Q: The target is a DUF1844 domain-containing protein from a Marinimicrobia bacterium.

Target sequence: MALESKLTEQQLFDQLVSSLVHSAWVYLGTMKNPMNDKLEKDLEQASIQIDMLDMIYKRMTGSLSQDEEKFFSENIHALKMNYVEQKNNPNEKNGINSNNNHKEKKS

Starting minibinder sequence: SEFVAALKRMFASHIRDVRAQGGPTADEVVKGALSMLRFELKSFAPEVPEEEIERIVEEVAAQ

Backbone model:
Amino acid sequence: MALESKLTEQQLFDQLVSSLVHSAWVYLGTMKNPMNDKLEKDLEQASIQIDMLDMIYKRMTGSLSQDEEKFFSENIHALKMNYVEQKNNPNEKNGINSNNNHKEKKS
Amino acid sequence: SEFVAALKRMFASHIRDVRAQGGPTADEVVKGALSMLRFELKSFAPEVPEEEIERIVEEVAAQ
């Protein structure tokens, strides 16, 4: 029995998944924390959010629509790639895209 | 709608921050964010026709 939510079960699922992706972006430092409007990194928490998404995706094998499948795979892929990048460059300066990271300085 | 406008602002801000940060995964993160915007519009603004959803996504992508 839903307590006071007006959302359908599909919308509740979509809200859960969206919240995990948004939290992952915040913890990766790619989205501002809505509580303080700052870009902050917490890569341990980022990995937890991404792992939860991956766990949900794996458990729902065979139950996802084509759109949901594409959504999960694309976002999990992007989040994992960015996690590795952020872990390798924890103090990288924002706003400069340089392909010389390894030539200029250890980043 | 106010919800759609707020969603557009949030994703536009996110994409600008990702692009400003840069790096080899920035394009993939932007793709994922645009996919998420489309997903949220379909789920939480079902009154918006699919053509308009794609226009919104393209508008935000141009940020």

A: All structures and outcomes here are computed predictions, not experimental measurements.

Q: The first round gives the binder p.His14Phe, p.Asp17Tyr, p.Gly23Gln and p.Phe39Tyr. What happens?

A: Predicted affinity decreases sharply, so the start remains the running best. Phe14 keeps histidine's neighbors but cannot form its hydrogen bond to the backbone of target Thr30. Tyr39 gains a hydrogen bond to target Asp14, while Tyr17 and Gln23 make closer contact. These gains do not compensate, and no single mutation can be blamed.

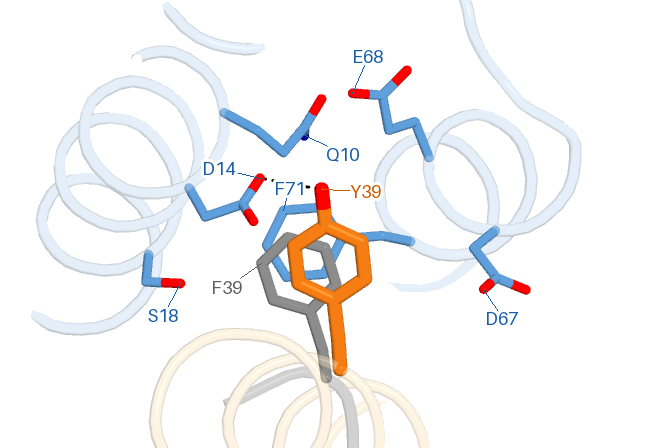
The p.Phe39Tyr site, with the old side chain gray, the new one orange and target residues, including Asp14, Glu68 and Phe71, blue. Throughout, dashed lines are the polar contacts of just the one model drawn; the discussion ignores those that don't recur across predictions.

Q: What about p.Thr25Asn, in the binder's loop?

A: It is less likely to bind, by the model. Threonine rests against target Met81, Asn82 and Glu85 and hydrogen-bonds to the latter two. Asparagine keeps Met81 and a bond to Glu85 but loses Asn82, suggesting that polarity alone cannot replace threonine's geometry.

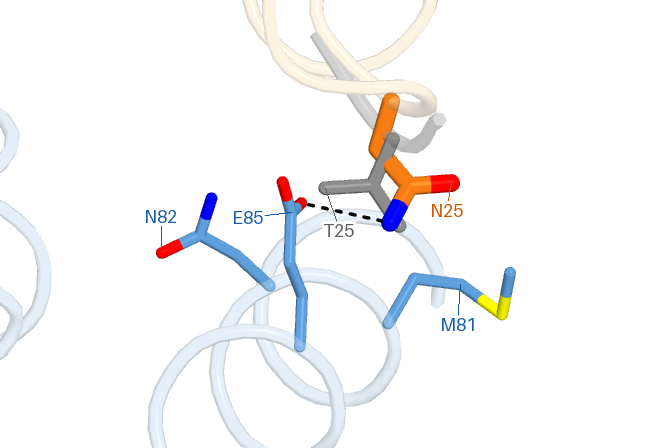
Mutation p.Thr25Asn beside target Met81, Asn82 and Glu85.

Q: And p.Met10Ser, in the first helix?

A: Predicted affinity is essentially unchanged, and the mutation is not kept. Methionine only grazes target His22, and serine has no lasting contact, so there may be little to lose here, although contacts around target Trp25 shift.

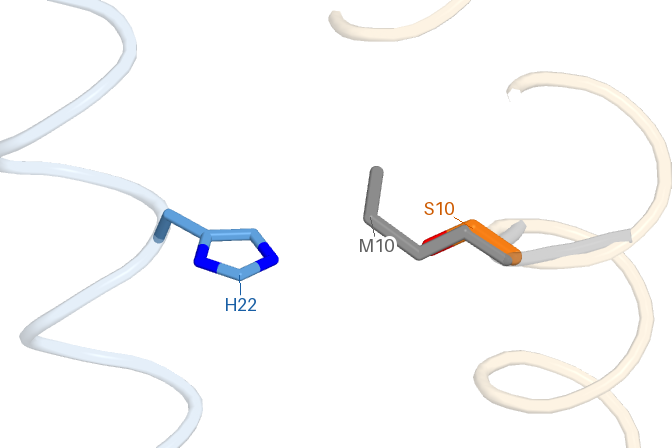
Mutation p.Met10Ser near target His22.

Q: How does p.Glu40Leu fare in the second helix?

A: Predicted affinity decreases. Glutamate lies against target Ser18, which leucine hardly reaches, and binder Phe11, His14 and Ala33 lose target Trp25. A hydrophobic side chain may suit this polar spot poorly.

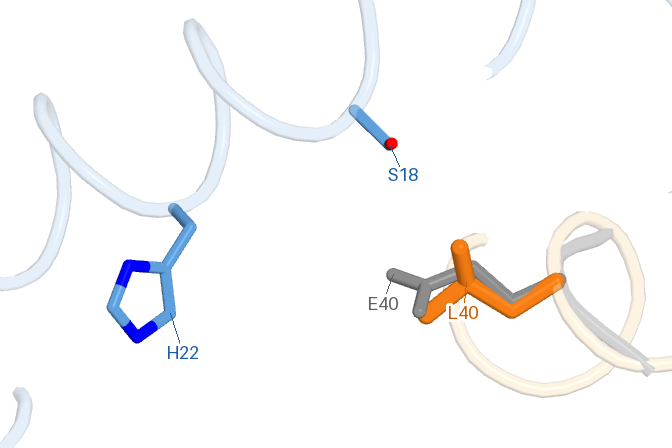
Mutation p.Glu40Leu with target Ser18 and His22.

Q: What does p.Glu40Pro do there?

A: The binder is far less likely to bind, by the model. No reliable bound arrangement emerges, so the fate of the contact with target Ser18 is unknown. Proline lacks the backbone hydrogen that a helix uses for bonding and plausibly distorts this one.

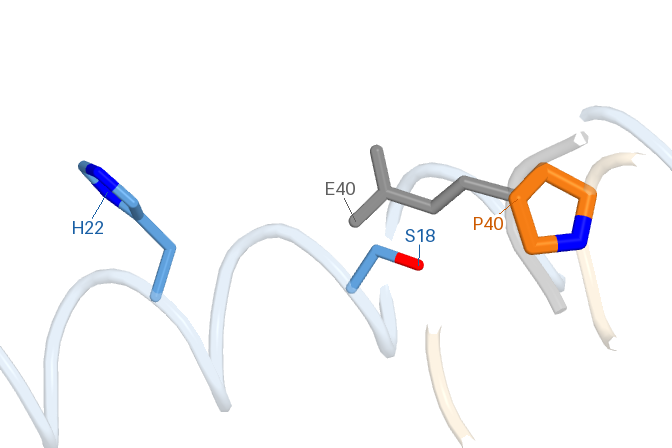
The p.Glu40Pro site, with target Ser18 and His22.

Q: And p.Glu40Tyr?

A: Predicted affinity decreases, so Glu40 stays. Tyrosine still meets target Ser18, though binder Phe11 loses target Trp25. The local contacts do not explain much, but the substitutions together suggest a preference for glutamate's charge or flexibility.

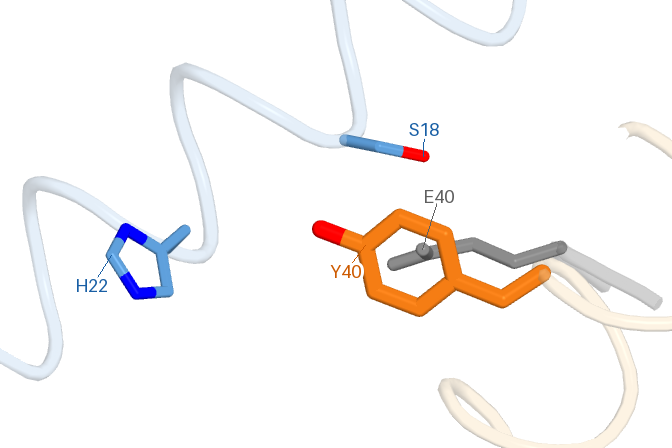
Target Ser18 and His22 around p.Glu40Tyr.

Q: What follows from p.Met36Ile, one helical turn away?

A: By the model, binding is less likely. Methionine spans target Ser18, Val21, Trp25 and Phe71. Isoleucine keeps Val21 and Phe71 and adds Asn75, but gives up Ser18 and Trp25. Its shorter, branched shape probably cannot cover the same patch.

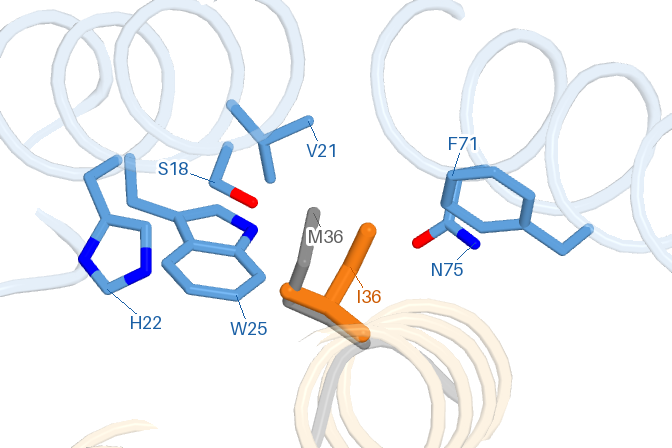
Mutation p.Met36Ile among target Ser18, Val21, Trp25, Phe71 and Asn75.

Q: Back in the loop, what about p.Thr25His?

A: Predicted affinity decreases. Histidine touches target Met81 and Glu85 but loses threonine's hydrogen bonds to Asn82 and Glu85. As with asparagine, the likely cost is a disrupted polar network.

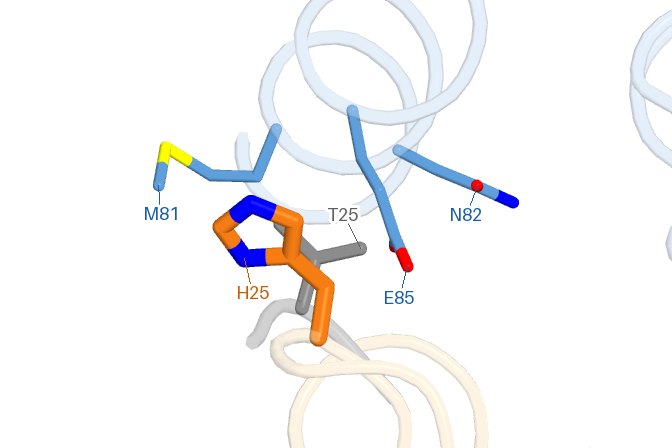
Mutation p.Thr25His facing target Met81, Asn82 and Glu85.

Q: The next round combines p.His14Asn, p.Asp17Trp, p.Gln21Tyr and p.Gly23Leu. How does it do?

A: It is much less likely to bind, by the model, and its placement is uncertain. In the running best, His14 and Gln21 hydrogen-bond to the target backbone at Thr30 and Gly29, respectively. Replacing them while adding bulk nearby may spoil the fit against that loop.

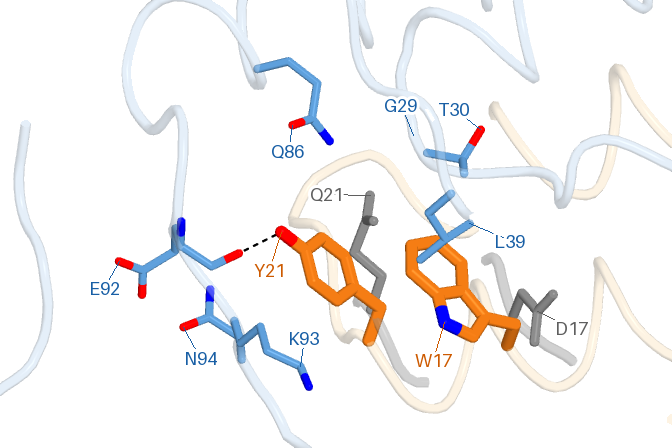
Mutations p.Gln21Tyr and p.Asp17Trp with target Gly29, Thr30, Leu39 and Asn94.

Q: What is the effect of p.Phe44His?

A: Predicted affinity decreases. From the second helix, phenylalanine lies across target Gln11, Asp14 and Gln15, whereas histidine only brushes Gln15. Even polar residues have carbon surfaces, which the larger, nonpolar ring probably covers better.

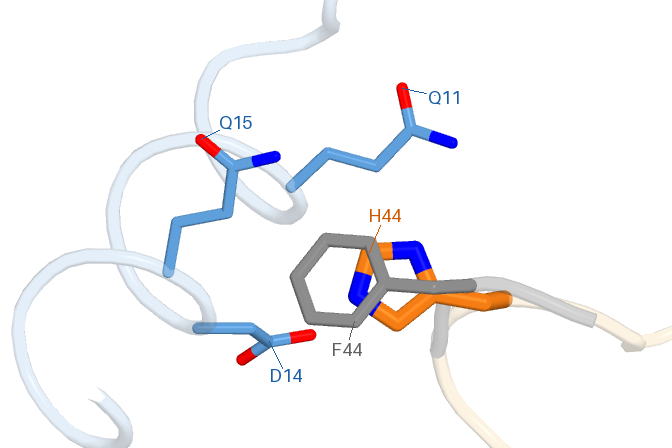
Mutation p.Phe44His beside target Gln11, Asp14 and Gln15.

Q: And p.Gly23Arg, p.Glu28Gln, p.Lys42His and p.Phe44Asn together?

A: Predicted affinity decreases greatly. Arg23 gains a salt bridge to target Glu92, but His42 loses lysine's bridge to target Asp67. Gln28 retains target His77 without Ala78 or Met81, and Asn44 trades the ring's broad contact for a hydrogen bond to target Gln15. The losses seem to outweigh the new polar links.

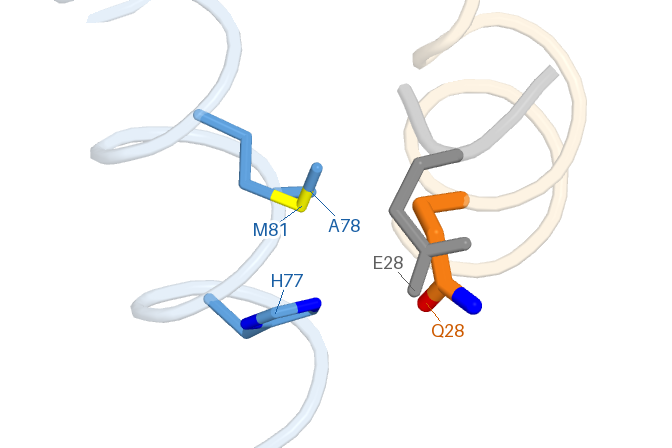
Mutation p.Glu28Gln with target His77, Ala78 and Met81.

Q: What does p.Ala33Val do, in the second helix?

A: Predicted affinity increases, and this becomes the running best. Alanine touches target Trp25, while valine meets Met31 instead. Binder Val29 picks up target Trp25, and Gln21 bonds to the backbone of target Thr30, although binder Phe11 and His14 lose contacts. The extra hydrophobic bulk may seat the binder better against the target loop.

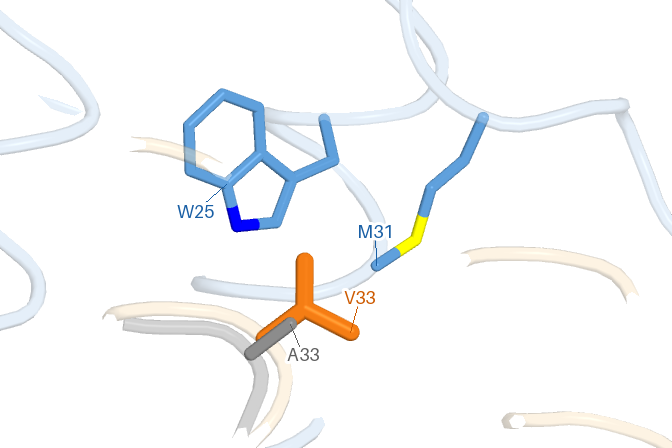
Mutation p.Ala33Val near target Trp25 and Met31.

Q: On that background, what about p.Asp17Lys, p.Val29Ala, p.Phe39Tyr and p.Ser43Phe?

A: The variant is far less likely to bind, by the model, and has no dependable placement. In the running best, Asp17 pairs with target Lys32, Val29 touches target Trp25 and Asn82, and Phe39 and Ser43 meet target Asp14. Charge reversal, lost packing or crowding could each contribute.

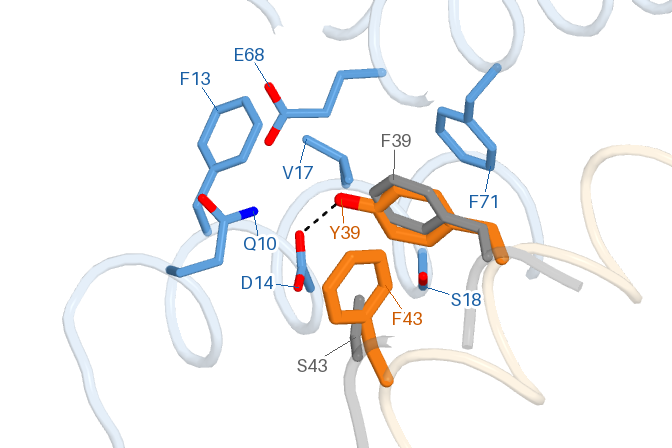
Mutations p.Phe39Tyr and p.Ser43Phe with target Asp14, Val17, Glu68 and Phe71.

Q: How about p.Leu7Lys, p.Met10Phe, p.Gln21Arg and p.Val33Ala?

A: Predicted affinity increases greatly, making this the running best. Where methionine skims target His22, Phe10 settles against both His22 and Met31. Arg21 keeps glutamine's contacts with target Leu39 and the Thr30 backbone. Position 7 stays off the interface, and the restored Ala33 loses target Met31. The new ring is a plausible contributor, but no variant isolates it.

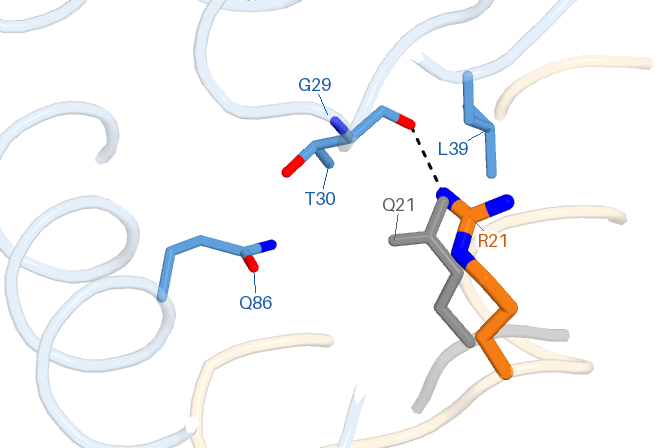
Mutation p.Gln21Arg beside target Gly29, Thr30, Leu39 and Gln86.

Q: From there, what comes of p.Val29Ala, p.Ser35Ala, p.Ser43Glu and p.Phe44Leu?

A: Predicted affinity decreases steeply, and the complex is uncertain. Ala35 cannot make serine's side-chain hydrogen bond to target Asn75, and binder positions 29 and 44 lose packing surface. Glu43 may also repel target Asp14, to which serine hydrogen-bonds.

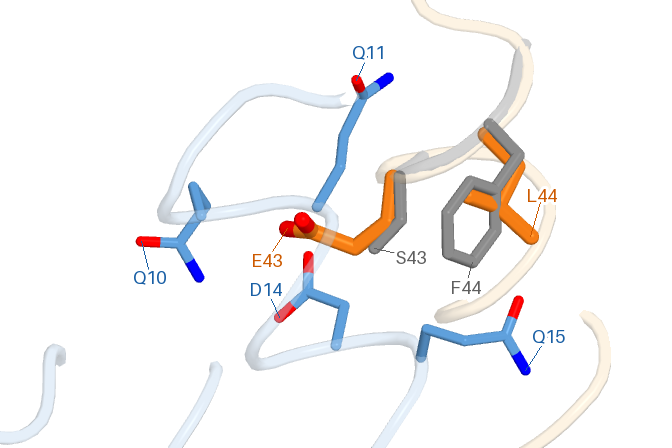
Mutations p.Ser43Glu and p.Phe44Leu, laid onto the earlier design's pose, with target Gln11, Asp14 and Gln15.

Q: What about p.Val18Tyr alone, in the first helix?

A: By the model, it is much less likely to bind. Valine scarcely reaches target Thr30, while tyrosine sits against it. That added contact does not explain the decline.

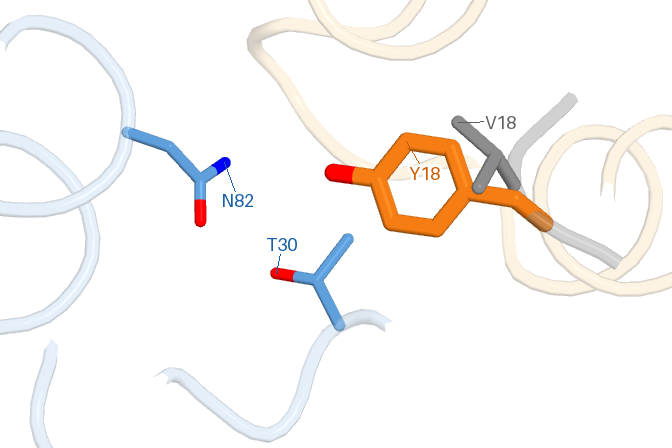
Mutation p.Val18Tyr with target Thr30 and Asn82.

Q: And a round of p.Pro24Lys, p.Ser35Asn, p.Glu40Tyr and p.Phe44Ser?

A: There is a large decrease in predicted affinity, with no trustworthy structure to read. Beforehand, Pro24 touches target Glu85, Ser35 and Glu40 hydrogen-bond to target Asn75 and His22, respectively, and Phe44 covers the patch around target Gln15. Earlier single mutations make positions 40 and 44 suspects, without settling the cause.

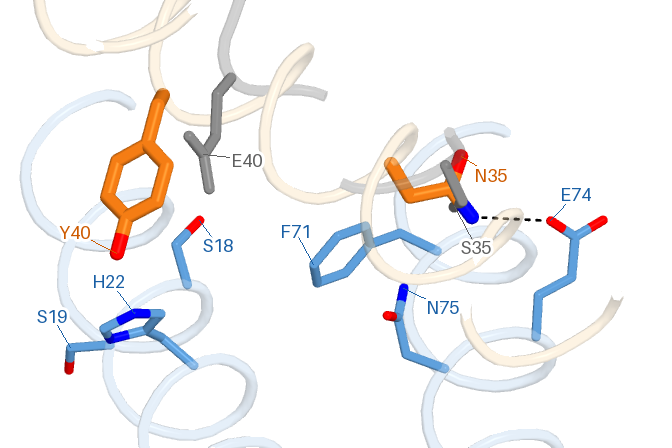
Mutations p.Ser35Asn and p.Glu40Tyr near target Ser18, His22, Glu74 and Asn75.

Q: What happens with p.Phe11Gln, p.Gly32Tyr, p.Phe39Asp and p.Lys42Tyr?

A: Binding is far less likely, by the model, and the new contacts are unresolved. The mutations remove the ring of Phe11 from target His22, that of Phe39 from target Asp14 and Phe71, and the charge that pairs with target Asp67. Asp39 might also repel this acidic surface.

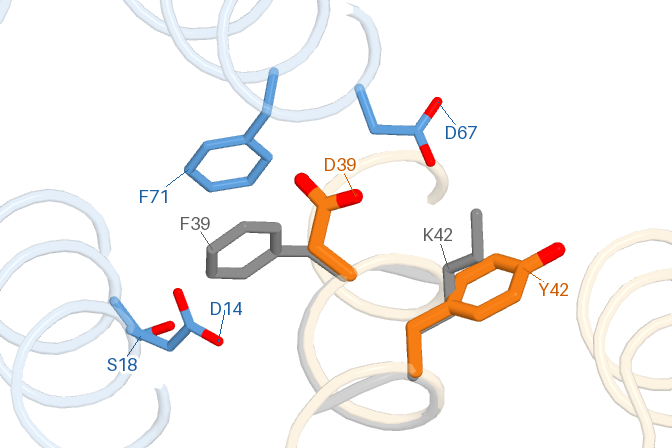
Mutations p.Phe39Asp and p.Lys42Tyr, overlaid on the earlier design's pose, with target Asp14, Asp67 and Phe71.

Q: And p.Arg21Phe, p.Glu28Asp, p.Ser43Asn and p.Phe44Tyr?

A: Predicted affinity decreases sharply, and the binder cannot be placed reliably. Phenylalanine has no side-chain donor to replace arginine's at the backbone of target Thr30, and changing binder Ser43 and Phe44 may disturb their fit around target Gln11 and Asp14. The effects cannot be separated.

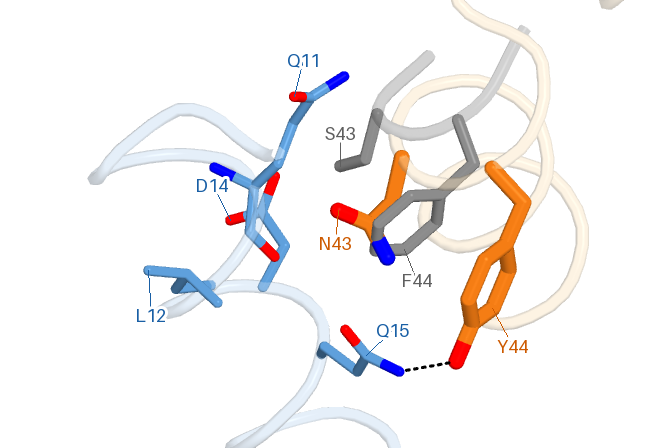
Mutations p.Phe44Tyr and p.Ser43Asn with target Gln11, Leu12, Asp14 and Gln15.

Q: Which design is best overall?

A: The one carrying p.Leu7Lys, p.Met10Phe and p.Gln21Arg, with position 33 back at alanine. By the model, it is far more likely to bind than the start, and its interface is predicted with confidence.

Its sequence: SEFVAAKKRFFASHIRDVRARGGPTADEVVKGALSMLRFELKSFAPEVPEEEIERIVEEVAAQ

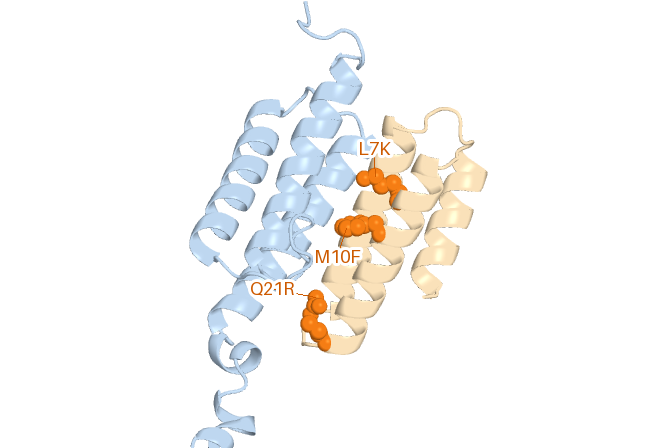
The whole final complex, with the target pale blue, the binder pale orange and side chains that differ from the start as orange spheres.

Q: What does this target want from a binder?

A: Along the binder's second helix, the predictions favor a long, flexible Met36 against target Val21, His22 and Trp25, a polar Glu40 near target His22, and a nonpolar ring at 44 over target Gln11, Asp14 and Gln15. In the loop, they favor a compact Thr25, hydrogen-bonded to target Asn82 and Glu85. Single mutations support each of these choices.

Other preferences rest on contacts and combined mutations, so they are less certain. They include aromatic Phe10 against target His22 and Met31, Phe39 against target Phe71, a small polar Ser43 at target Asp14, and a hydrogen-bond donor at 21 for the target's Thr30 backbone. Binder Asp17 and Lys42 supply opposite charges for target Lys32 and Asp67.

The predictions disfavor proline, leucine or tyrosine at binder position 40, isoleucine at 36, asparagine or histidine at 25, histidine at 44 and tyrosine at 18. They generally favor preserving the established packing and polar links, since an added contact alone does not ensure higher predicted affinity.